# Editing an antibody Fv against a Bacillus HPr family protein

The starting design is an antibody Fv that sits across a mostly helical surface of a Bacillus HPr family phosphocarrier protein.

Target: MIEKQYTIIASTGFARAATLLVRAACKFHSHVFLLHQKKCVNLKNPPKSLIDVMSLGITPGTHIQIRAEGIDEEQALQTIENQVGRSGFIDSS

Starting design: VH: EVQLVQSGAEVKKPGASVKVSCKASGYTFTSYAIHWVRQAPGQGLEWIGGIEPQSGYKFYRRKFQGRVTMTADTSTSTVYMELSSLRSEDTAVYYCARDGDDNSALPYWGQGTLVTVSS VL: DVQVTQSPSSLSASVGDRVTITCRSSESLDLGFVGDELSWYLHKPGKAPQLLIYEASNRASGVPDRFSGSGSGTDFTLTISSLQPEDFATYYCQQSQYLPYTFGQGTKVEIK

Predicted starting complex, target first:
Amino acid sequence: MIEKQYTIIASTGFARAATLLVRAACKFHSHVFLLHQKKCVNLKNPPKSLIDVMSLGITPGTHIQIRAEGIDEEQALQTIENQVGRSGFIDSS
Amino acid sequence: EVQLVQSGAEVKKPGASVKVSCKASGYTFTSYAIHWVRQAPGQGLEWIGGIEPQSGYKFYRRKFQGRVTMTADTSTSTVYMELSSLRSEDTAVYYCARDGDDNSALPYWGQGTLVTVSS
Amino acid sequence: DVQVTQSPSSLSASVGDRVTITCRSSESLDLGFVGDELSWYLHKPGKAPQLLIYEASNRASGVPDRFSGSGSGTDFTLTISSLQPEDFATYYCQQSQYLPYTFGQGTKVEIK
Repeated sequence: MIEKQYTIIASTGFARAATLLVRAACKFHSHVFLLHQKKCVNLKNPPKSLIDVMSLGITPGTHIQIRAEGIDEEQALQTIENQVGRSGFIDSS
Repeated sequence: EVQLVQSGAEVKKPGASVKVSCKASGYTFTSYAIHWVRQAPGQGLEWIGGIEPQSGYKFYRRKFQGRVTMTADTSTSTVYMELSSLRSEDTAVYYCARDGDDNSALPYWGQGTLVTVSS
Repeated sequence: DVQVTQSPSSLSASVGDRVTITCRSSESLDLGFVGDELSWYLHKPGKAPQLLIYEASNRASGVPDRFSGSGSGTDFTLTISSLQPEDFATYYCQQSQYLPYTFGQGTKVEIK
């Protein structure tokens, strides 16, 4: 299991960022979760995953954690960081 | 302008190894995966694997696991693919390619490197 | 592994013809709300492959509007509305939703 924290830096295009999170997570064998303010969302259960992410009320300046568990957990997190980070939505720290 | 420039053609004997380089420019090297794709004569395109340069994590197609090694040198913005225990069926043009901004399509390609394995 | 299979394997056509190539995925690429990771490439001998379509229907930068992609889930189509001399090439679909990424076997479009 691996978990990383990210800071939310933009609110524009959040629906696109949420779709990128779910689509990237679904590429891998690992289980992938988004954690925000003690809520946990399974990213590998579309289309429900998208609805759940959108319902979290995430705002700029707050933190999320992405947790990955499985044989390709490190690749899953790196792909999410790259594809979602390139959209300007998160800042990896 | 995104560019991927590969090393020149190679001729190898069966059982040898080959190392092909792919030098990237025009974008933030550490923010994109580099994939390797080959085409043997008379055959289609075949995905070999990829590397994420920032972390060094690699993904290989199972048939190449154990014979392929991908590495990245962030100081020169260069990815390498090494294929060992070469056979005649490894004769192909080898391409590096960069993934998309927010998707896993391949919008940018190197010019290709012909690797010939002959007895 | 997710396989993608193209049809036809080859075709002969004339300049100005409408050309249709299909791609079928062994597993659905549709996740709802999000574009399917199915792409189309043009490849000529001695040249690098060129991305034409990404996310099933989005035209890549600089690609002429005679190229269009459609479909979702398991069935996808590349259409060339009016074939030009530079379009005689081999076309590949690729799925990149599930590792390992896989290409179709290719469709060679030849001049009649």

Every structure and binding effect described here is computed, not measured. Numbering is sequential along each chain rather than following an antibody scheme, and residues without a chain label belong to the target.

The heavy-chain CDR1 and CDR2 loops lie along the stretch from E74 to R86, while its CDR3 reaches R16, R23 and K27. The light chain sets nonpolar side chains against T19, P46, P47 and L50, and forms salt bridges with R23 and K27.

## Light-chain L31F and S96Q

This variant's predicted affinity sinks far below that of the starting design. Light-chain L31 rests against R23, C26 and P46, and light-chain S96 makes a backbone hydrogen bond to K27. Larger side chains may crowd these sites, but the variant has no reliable pose to show it.

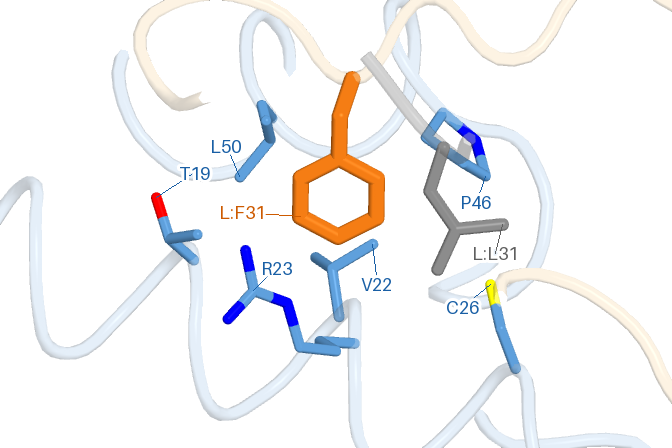
Light-chain L31F near R23, C26 and P46, with the old side chain gray, the new one orange and target residues blue. Only one of the repeated predictions is pictured each time, with dashes for its possible hydrogen bonds; some don't hold up in repeat predictions, and the text doesn't count them.

## Light-chain Q97L

With light-chain Q97L, the Fv is predicted to bind about equally well. A hydrogen bond to the R23 backbone gives way to packing on C26 and a backbone hydrogen bond to K27. The pose shifts, with gains and losses elsewhere that may cancel, and the edit is not kept.

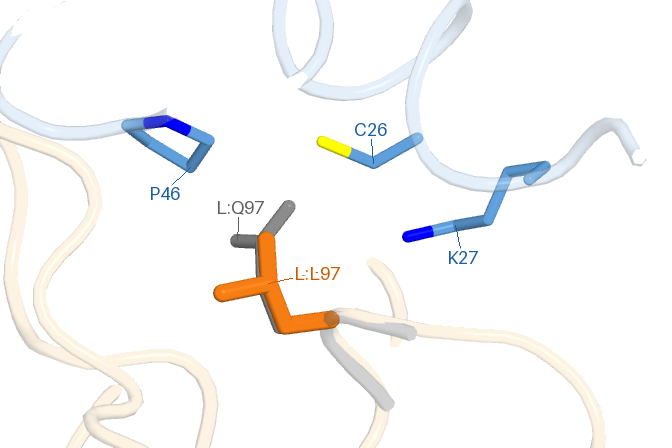
Light-chain Q97L near C26, K27 and P46, with the old binder laid onto the new pose.

## Heavy-chain G100Y with light-chain L31Y and F33L

As a result of these edits, computed affinity falls steeply. Originally, the heavy-chain G100 backbone bonds to R86, while light-chain L31 and F33 cover the patch around P46, P47 and L50. No dependable pose emerges, so the cause cannot be located.

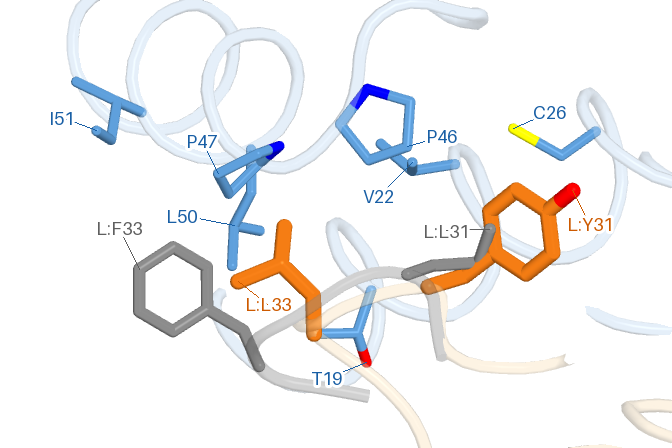
Light-chain L31Y and F33L near P46, P47 and L50, laid onto the earlier pose.

## Heavy-chain S31R and Y57R

For these two arginines, the predicted outcome is a large loss of affinity. Heavy-chain S31 bonds through its backbone to R86, and heavy-chain Y57 hydrogen-bonds to E74. Positive charge beside R86 could be repelled, although the variant's placement is too uncertain to confirm this.

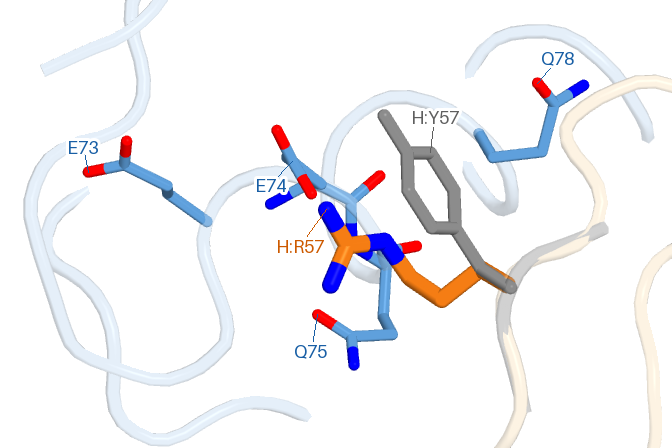
Heavy-chain Y57R near E74, Q75 and Q78, laid onto the earlier pose.

## Heavy-chain Y32D with light-chain V34M

In the model, this pair seems highly unfavorable to binding. Heavy-chain Y32 lies against R86, and light-chain V34 against T19 and R23. Losing an aromatic face or lengthening a compact side chain might spoil the fit, but the new contacts cannot be assigned.

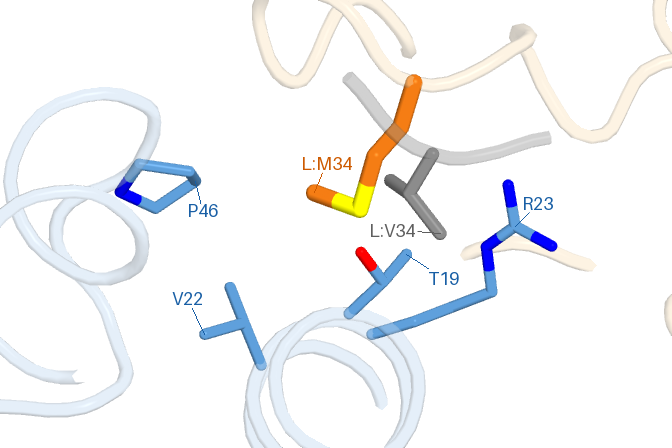
Light-chain V34M near T19, V22, R23 and P46.

## Heavy-chain S104N with light-chain Y98R and L99Y

The complex bearing these edits is predicted to be much tighter, making this the best design so far. Light-chain Y99 keeps the leucine's contact with F28, adds packing on K27 and forms a backbone-to-backbone hydrogen bond with it. Heavy-chain N104 rests on K27, replacing the serine's hydrogen bonds to K27 and Q83. Elsewhere, light-chain E37 gains a salt bridge with R23.

Light-chain R98 leaves C26 for a seemingly awkward position near the like charge of K44. Better enclosure of K27 may outweigh that, but no edit can take individual credit. All three carry forward.

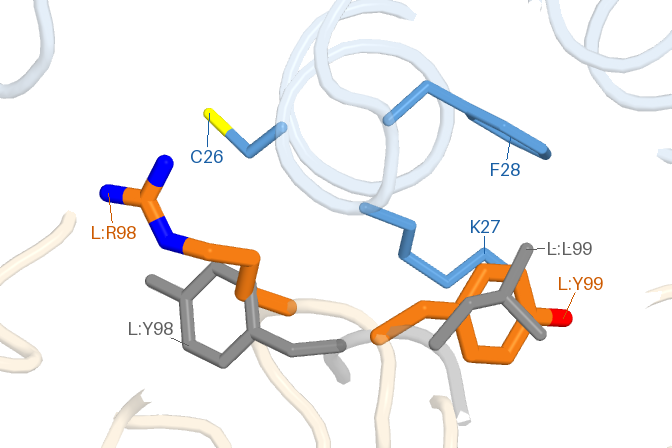
Light-chain L99Y and Y98R near C26, K27 and F28.

## Light-chain E55R

The light-chain E55R variant's expected affinity drops below that of the best design so far. A salt bridge with R23 becomes a meeting of two positive charges, and heavy-chain D102 loses its bridge to R16. This single edit suggests that R23 needs its acidic partner.

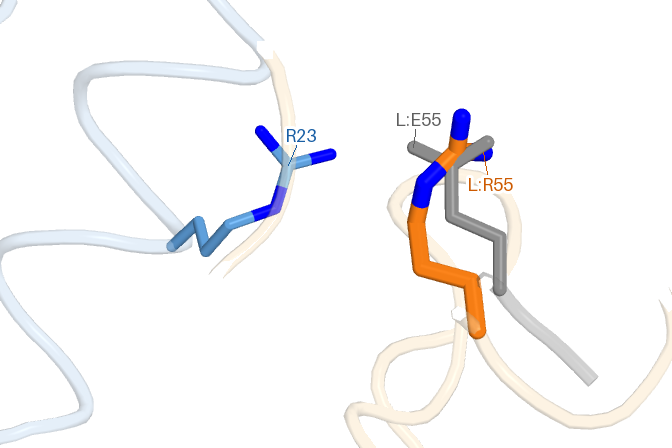
Light-chain E55R beside R23.

## Heavy-chain D101E with light-chain G35F and R98D

This variant is modelled as a much weaker binder. Beforehand, heavy-chain D101 and light-chain G35 make backbone hydrogen bonds to R86 and R23, respectively. An aspartate near K44 looks attractive, while a phenylalanine may not fit the glycine's space, but no trustworthy pose is available to check either idea.

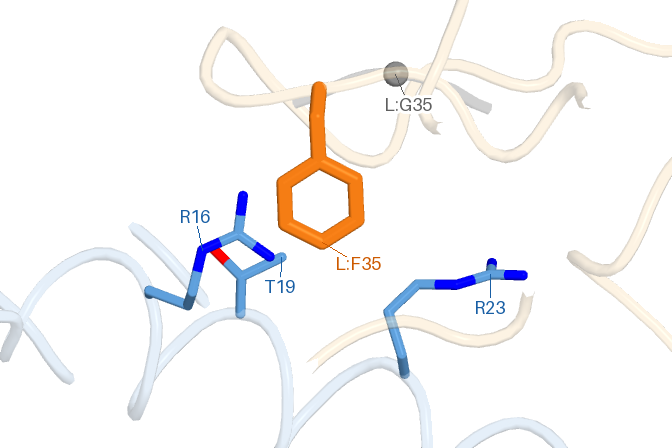
Light-chain G35F near R16, T19 and R23.

## Heavy-chain E52N, D99N and D102N

With these edits, predicted affinity decreases sharply. Heavy-chain E52 hydrogen-bonds to T79, heavy-chain D99 grazes Q83 and R86, and heavy-chain D102 pairs with R16. Neutralizing all three plausibly weakens attraction to the target's arginines, though the new pose is unresolved.

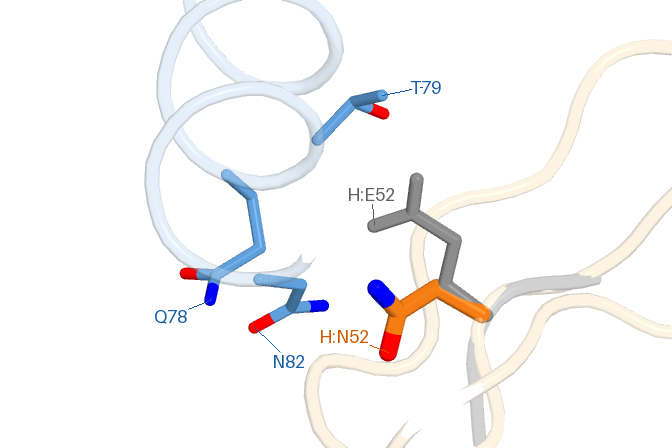
Heavy-chain E52N near Q78, T79 and N82, laid onto the earlier pose.

## Light-chain G35S

For light-chain G35S alone, the prediction is a large loss of affinity. The glycine makes a backbone hydrogen bond to R23, which the serine scarcely reaches, and light-chain E55 stops packing on that arginine. Such a cost from so small a side chain suggests that the loop needs glycine's compactness or backbone freedom.

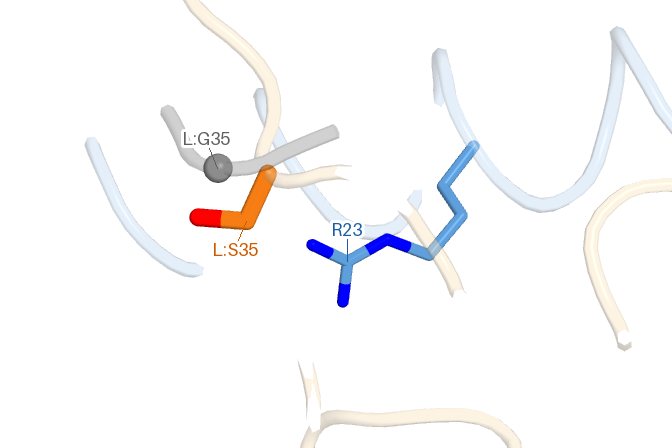
Light-chain G35S beside R23.

## Heavy-chain Y57I and F59N

Placed in the best design so far, this pair appears favorable to predicted binding, and both edits carry forward. Heavy-chain I57 keeps the tyrosine's packing on Q75 and Q78 but gives up E74. Heavy-chain N59 brushes F28 and Q75, where the phenylalanine has no lasting contact. The heavy-chain G100 bond to R86 also goes, so the contacts do not readily explain the gain.

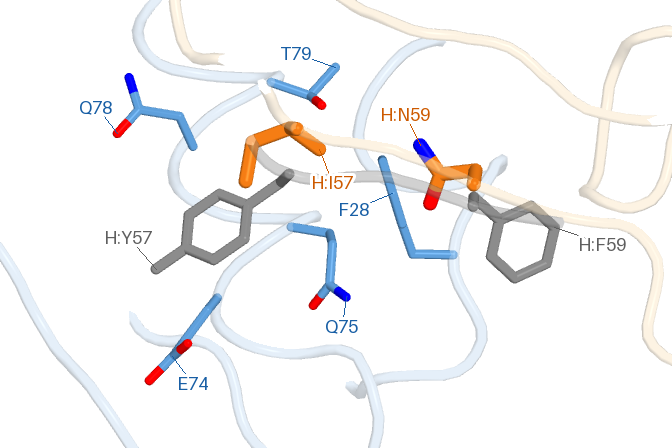
Heavy-chain Y57I and F59N near F28, E74, Q75 and Q78.

## Heavy-chain E52K and G100Y with light-chain E37S

The modelled complex is far looser with these edits. Heavy-chain K52 loses the glutamate's hydrogen bonds to T79 and N82, and light-chain S37 loses the salt bridge with R23. Heavy-chain Y100 finds no stable partner where the glycine skims R86. Removing the two acids is a plausible cause, though neither is tested alone.

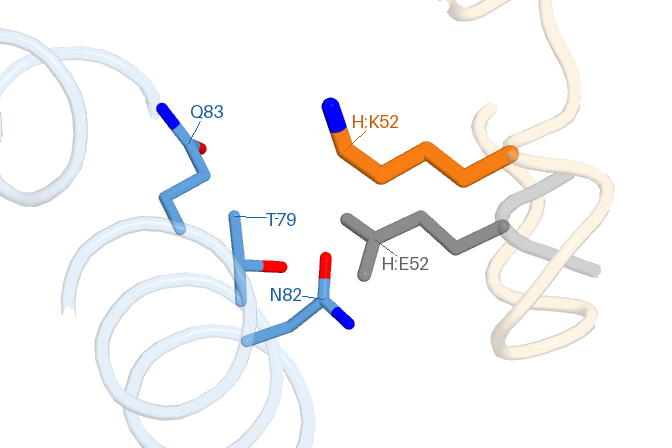
Heavy-chain E52K near T79, N82 and Q83.

## Heavy-chain N103L

The heavy-chain N103L variant's predicted affinity rises above that of the best design so far, and the edit is kept. The asparagine hardly meets R23, whereas the leucine nestles against R23, A24 and Q83 and makes a backbone hydrogen bond to K27. Long polar side chains have hydrocarbon stems, which probably join A24 in offering leucine a nonpolar seat. The gain comes despite light-chain G35 losing its bond to R23, so that bond itself seems dispensable.

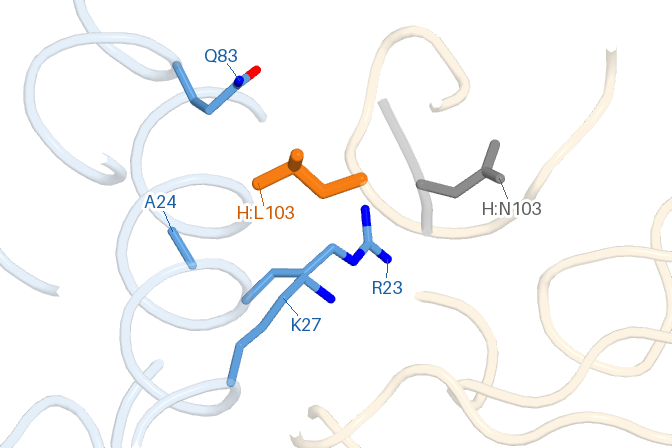
Heavy-chain N103L near R23, A24, K27 and Q83.

## Heavy-chain Q54E with light-chain R98Y and Y99L

This variant is expected to be a far weaker binder. Heavy-chain position 54 has no persistent contact before or after. The light-chain edits restore starting residues, removing the like charge near K44 while keeping the contacts of light-chain position 99 with K27 and F28. These local changes do not explain the loss, although packing on V22, R23 and P47 disappears elsewhere.

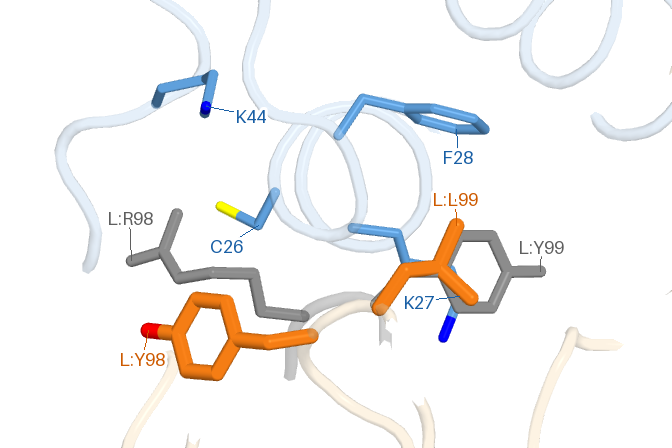
Light-chain Y99L and R98Y near C26, K27, F28 and K44.

## Heavy-chain L103Y with light-chain F33L and Q97E

As a result of these edits, computed affinity decreases. Heavy-chain Y103 leaves the leucine's seat and only grazes R23. Light-chain L33 keeps L50 but lacks the phenylalanine's reach to A15 and M54, while light-chain position 97 stays marginal. Lost packing at either of the first two sites could be responsible.

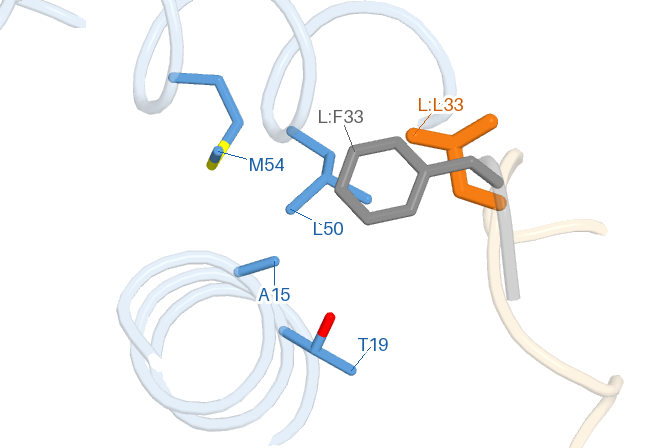
Light-chain F33L near A15, T19, L50 and M54.

## Light-chain G32E, G35L and E37A

Here the predicted outcome is a large drop in affinity. Light-chain E32 settles on P47 and light-chain L35 makes a backbone bond to R23, where both glycines make only glancing contact. Light-chain A37, however, loses the packing and salt bridge with R23. The missing acid, the replaced glycines or both may outweigh the new contacts.

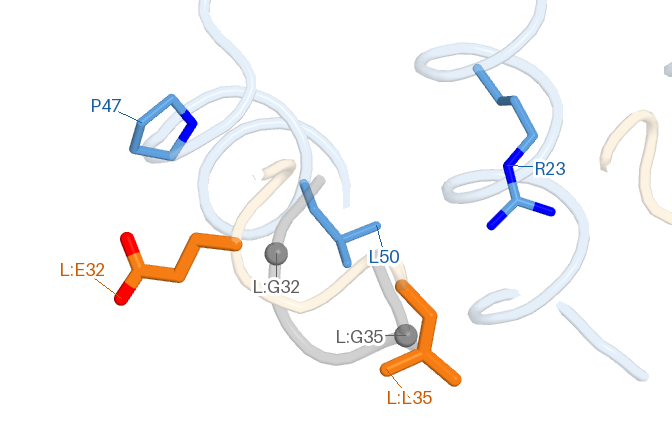
Light-chain G32E and G35L near R23, P47 and L50.

## Heavy-chain I57A and L103V

These smaller side chains seem unfavorable to modelled binding. Heavy-chain A57 still contacts Q75 and Q78, but heavy-chain V103 loses A24, Q83 and the bond to K27, retaining only a faint touch on R23. Valine may be too short for the site, although the alanine could also contribute.

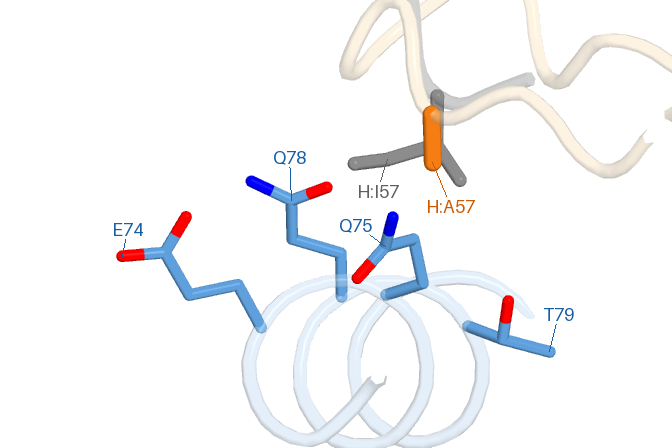
Heavy-chain I57A near E74, Q75, Q78 and T79.

## The final design and what the target wants

The best design overall carries heavy-chain Y57I, F59N, N103L and S104N with light-chain Y98R and L99Y. It is predicted to bind far better than the start, with a confidently modelled interface.

Final design: VH: EVQLVQSGAEVKKPGASVKVSCKASGYTFTSYAIHWVRQAPGQGLEWIGGIEPQSGIKNYRRKFQGRVTMTADTSTSTVYMELSSLRSEDTAVYYCARDGDDLNALPYWGQGTLVTVSS VL: DVQVTQSPSSLSASVGDRVTITCRSSESLDLGFVGDELSWYLHKPGKAPQLLIYEASNRASGVPDRFSGSGSGTDFTLTISSLQPEDFATYYCQQSQRYPYTFGQGTKVEIK

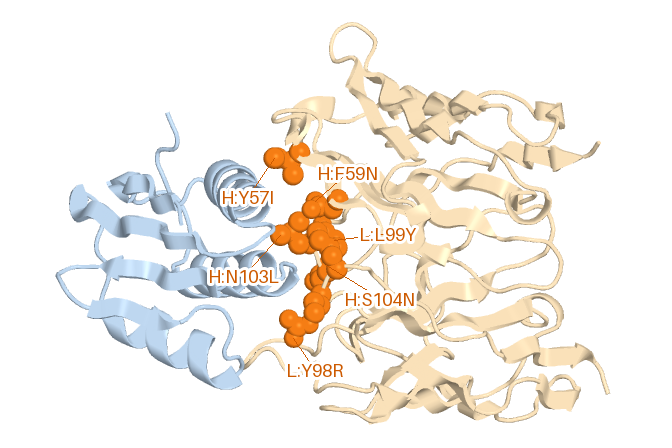
The whole final complex, with the target pale blue, the binder pale orange and side chains that differ from the start as orange spheres.

The predictions favor acids facing the target's arginines: light-chain E37 and E55 at R23, and heavy-chain D102 at R16. They also favor well-fitted packing. Leucine at heavy-chain position 103 sits among R23, A24 and Q83 as asparagine, valine and tyrosine do not, while nonpolar light-chain L31, F33 and V34 cover the neighboring surface.

Light-chain R98 and Y99 with heavy-chain N104 are favored as a group around K27, and heavy-chain I57 and N59 as a pair near Q75. Heavy-chain E52 supplies hydrogen bonds to T79 and N82, and heavy-chain S31, Y32 and D101 hold R86.

The clearest things to avoid are positive charge at light-chain position 55 and even a small side chain in place of light-chain G35. Neutralizing interface acids and enlarging light-chain L31 also fare poorly in the predictions, though that evidence comes only from combined edits.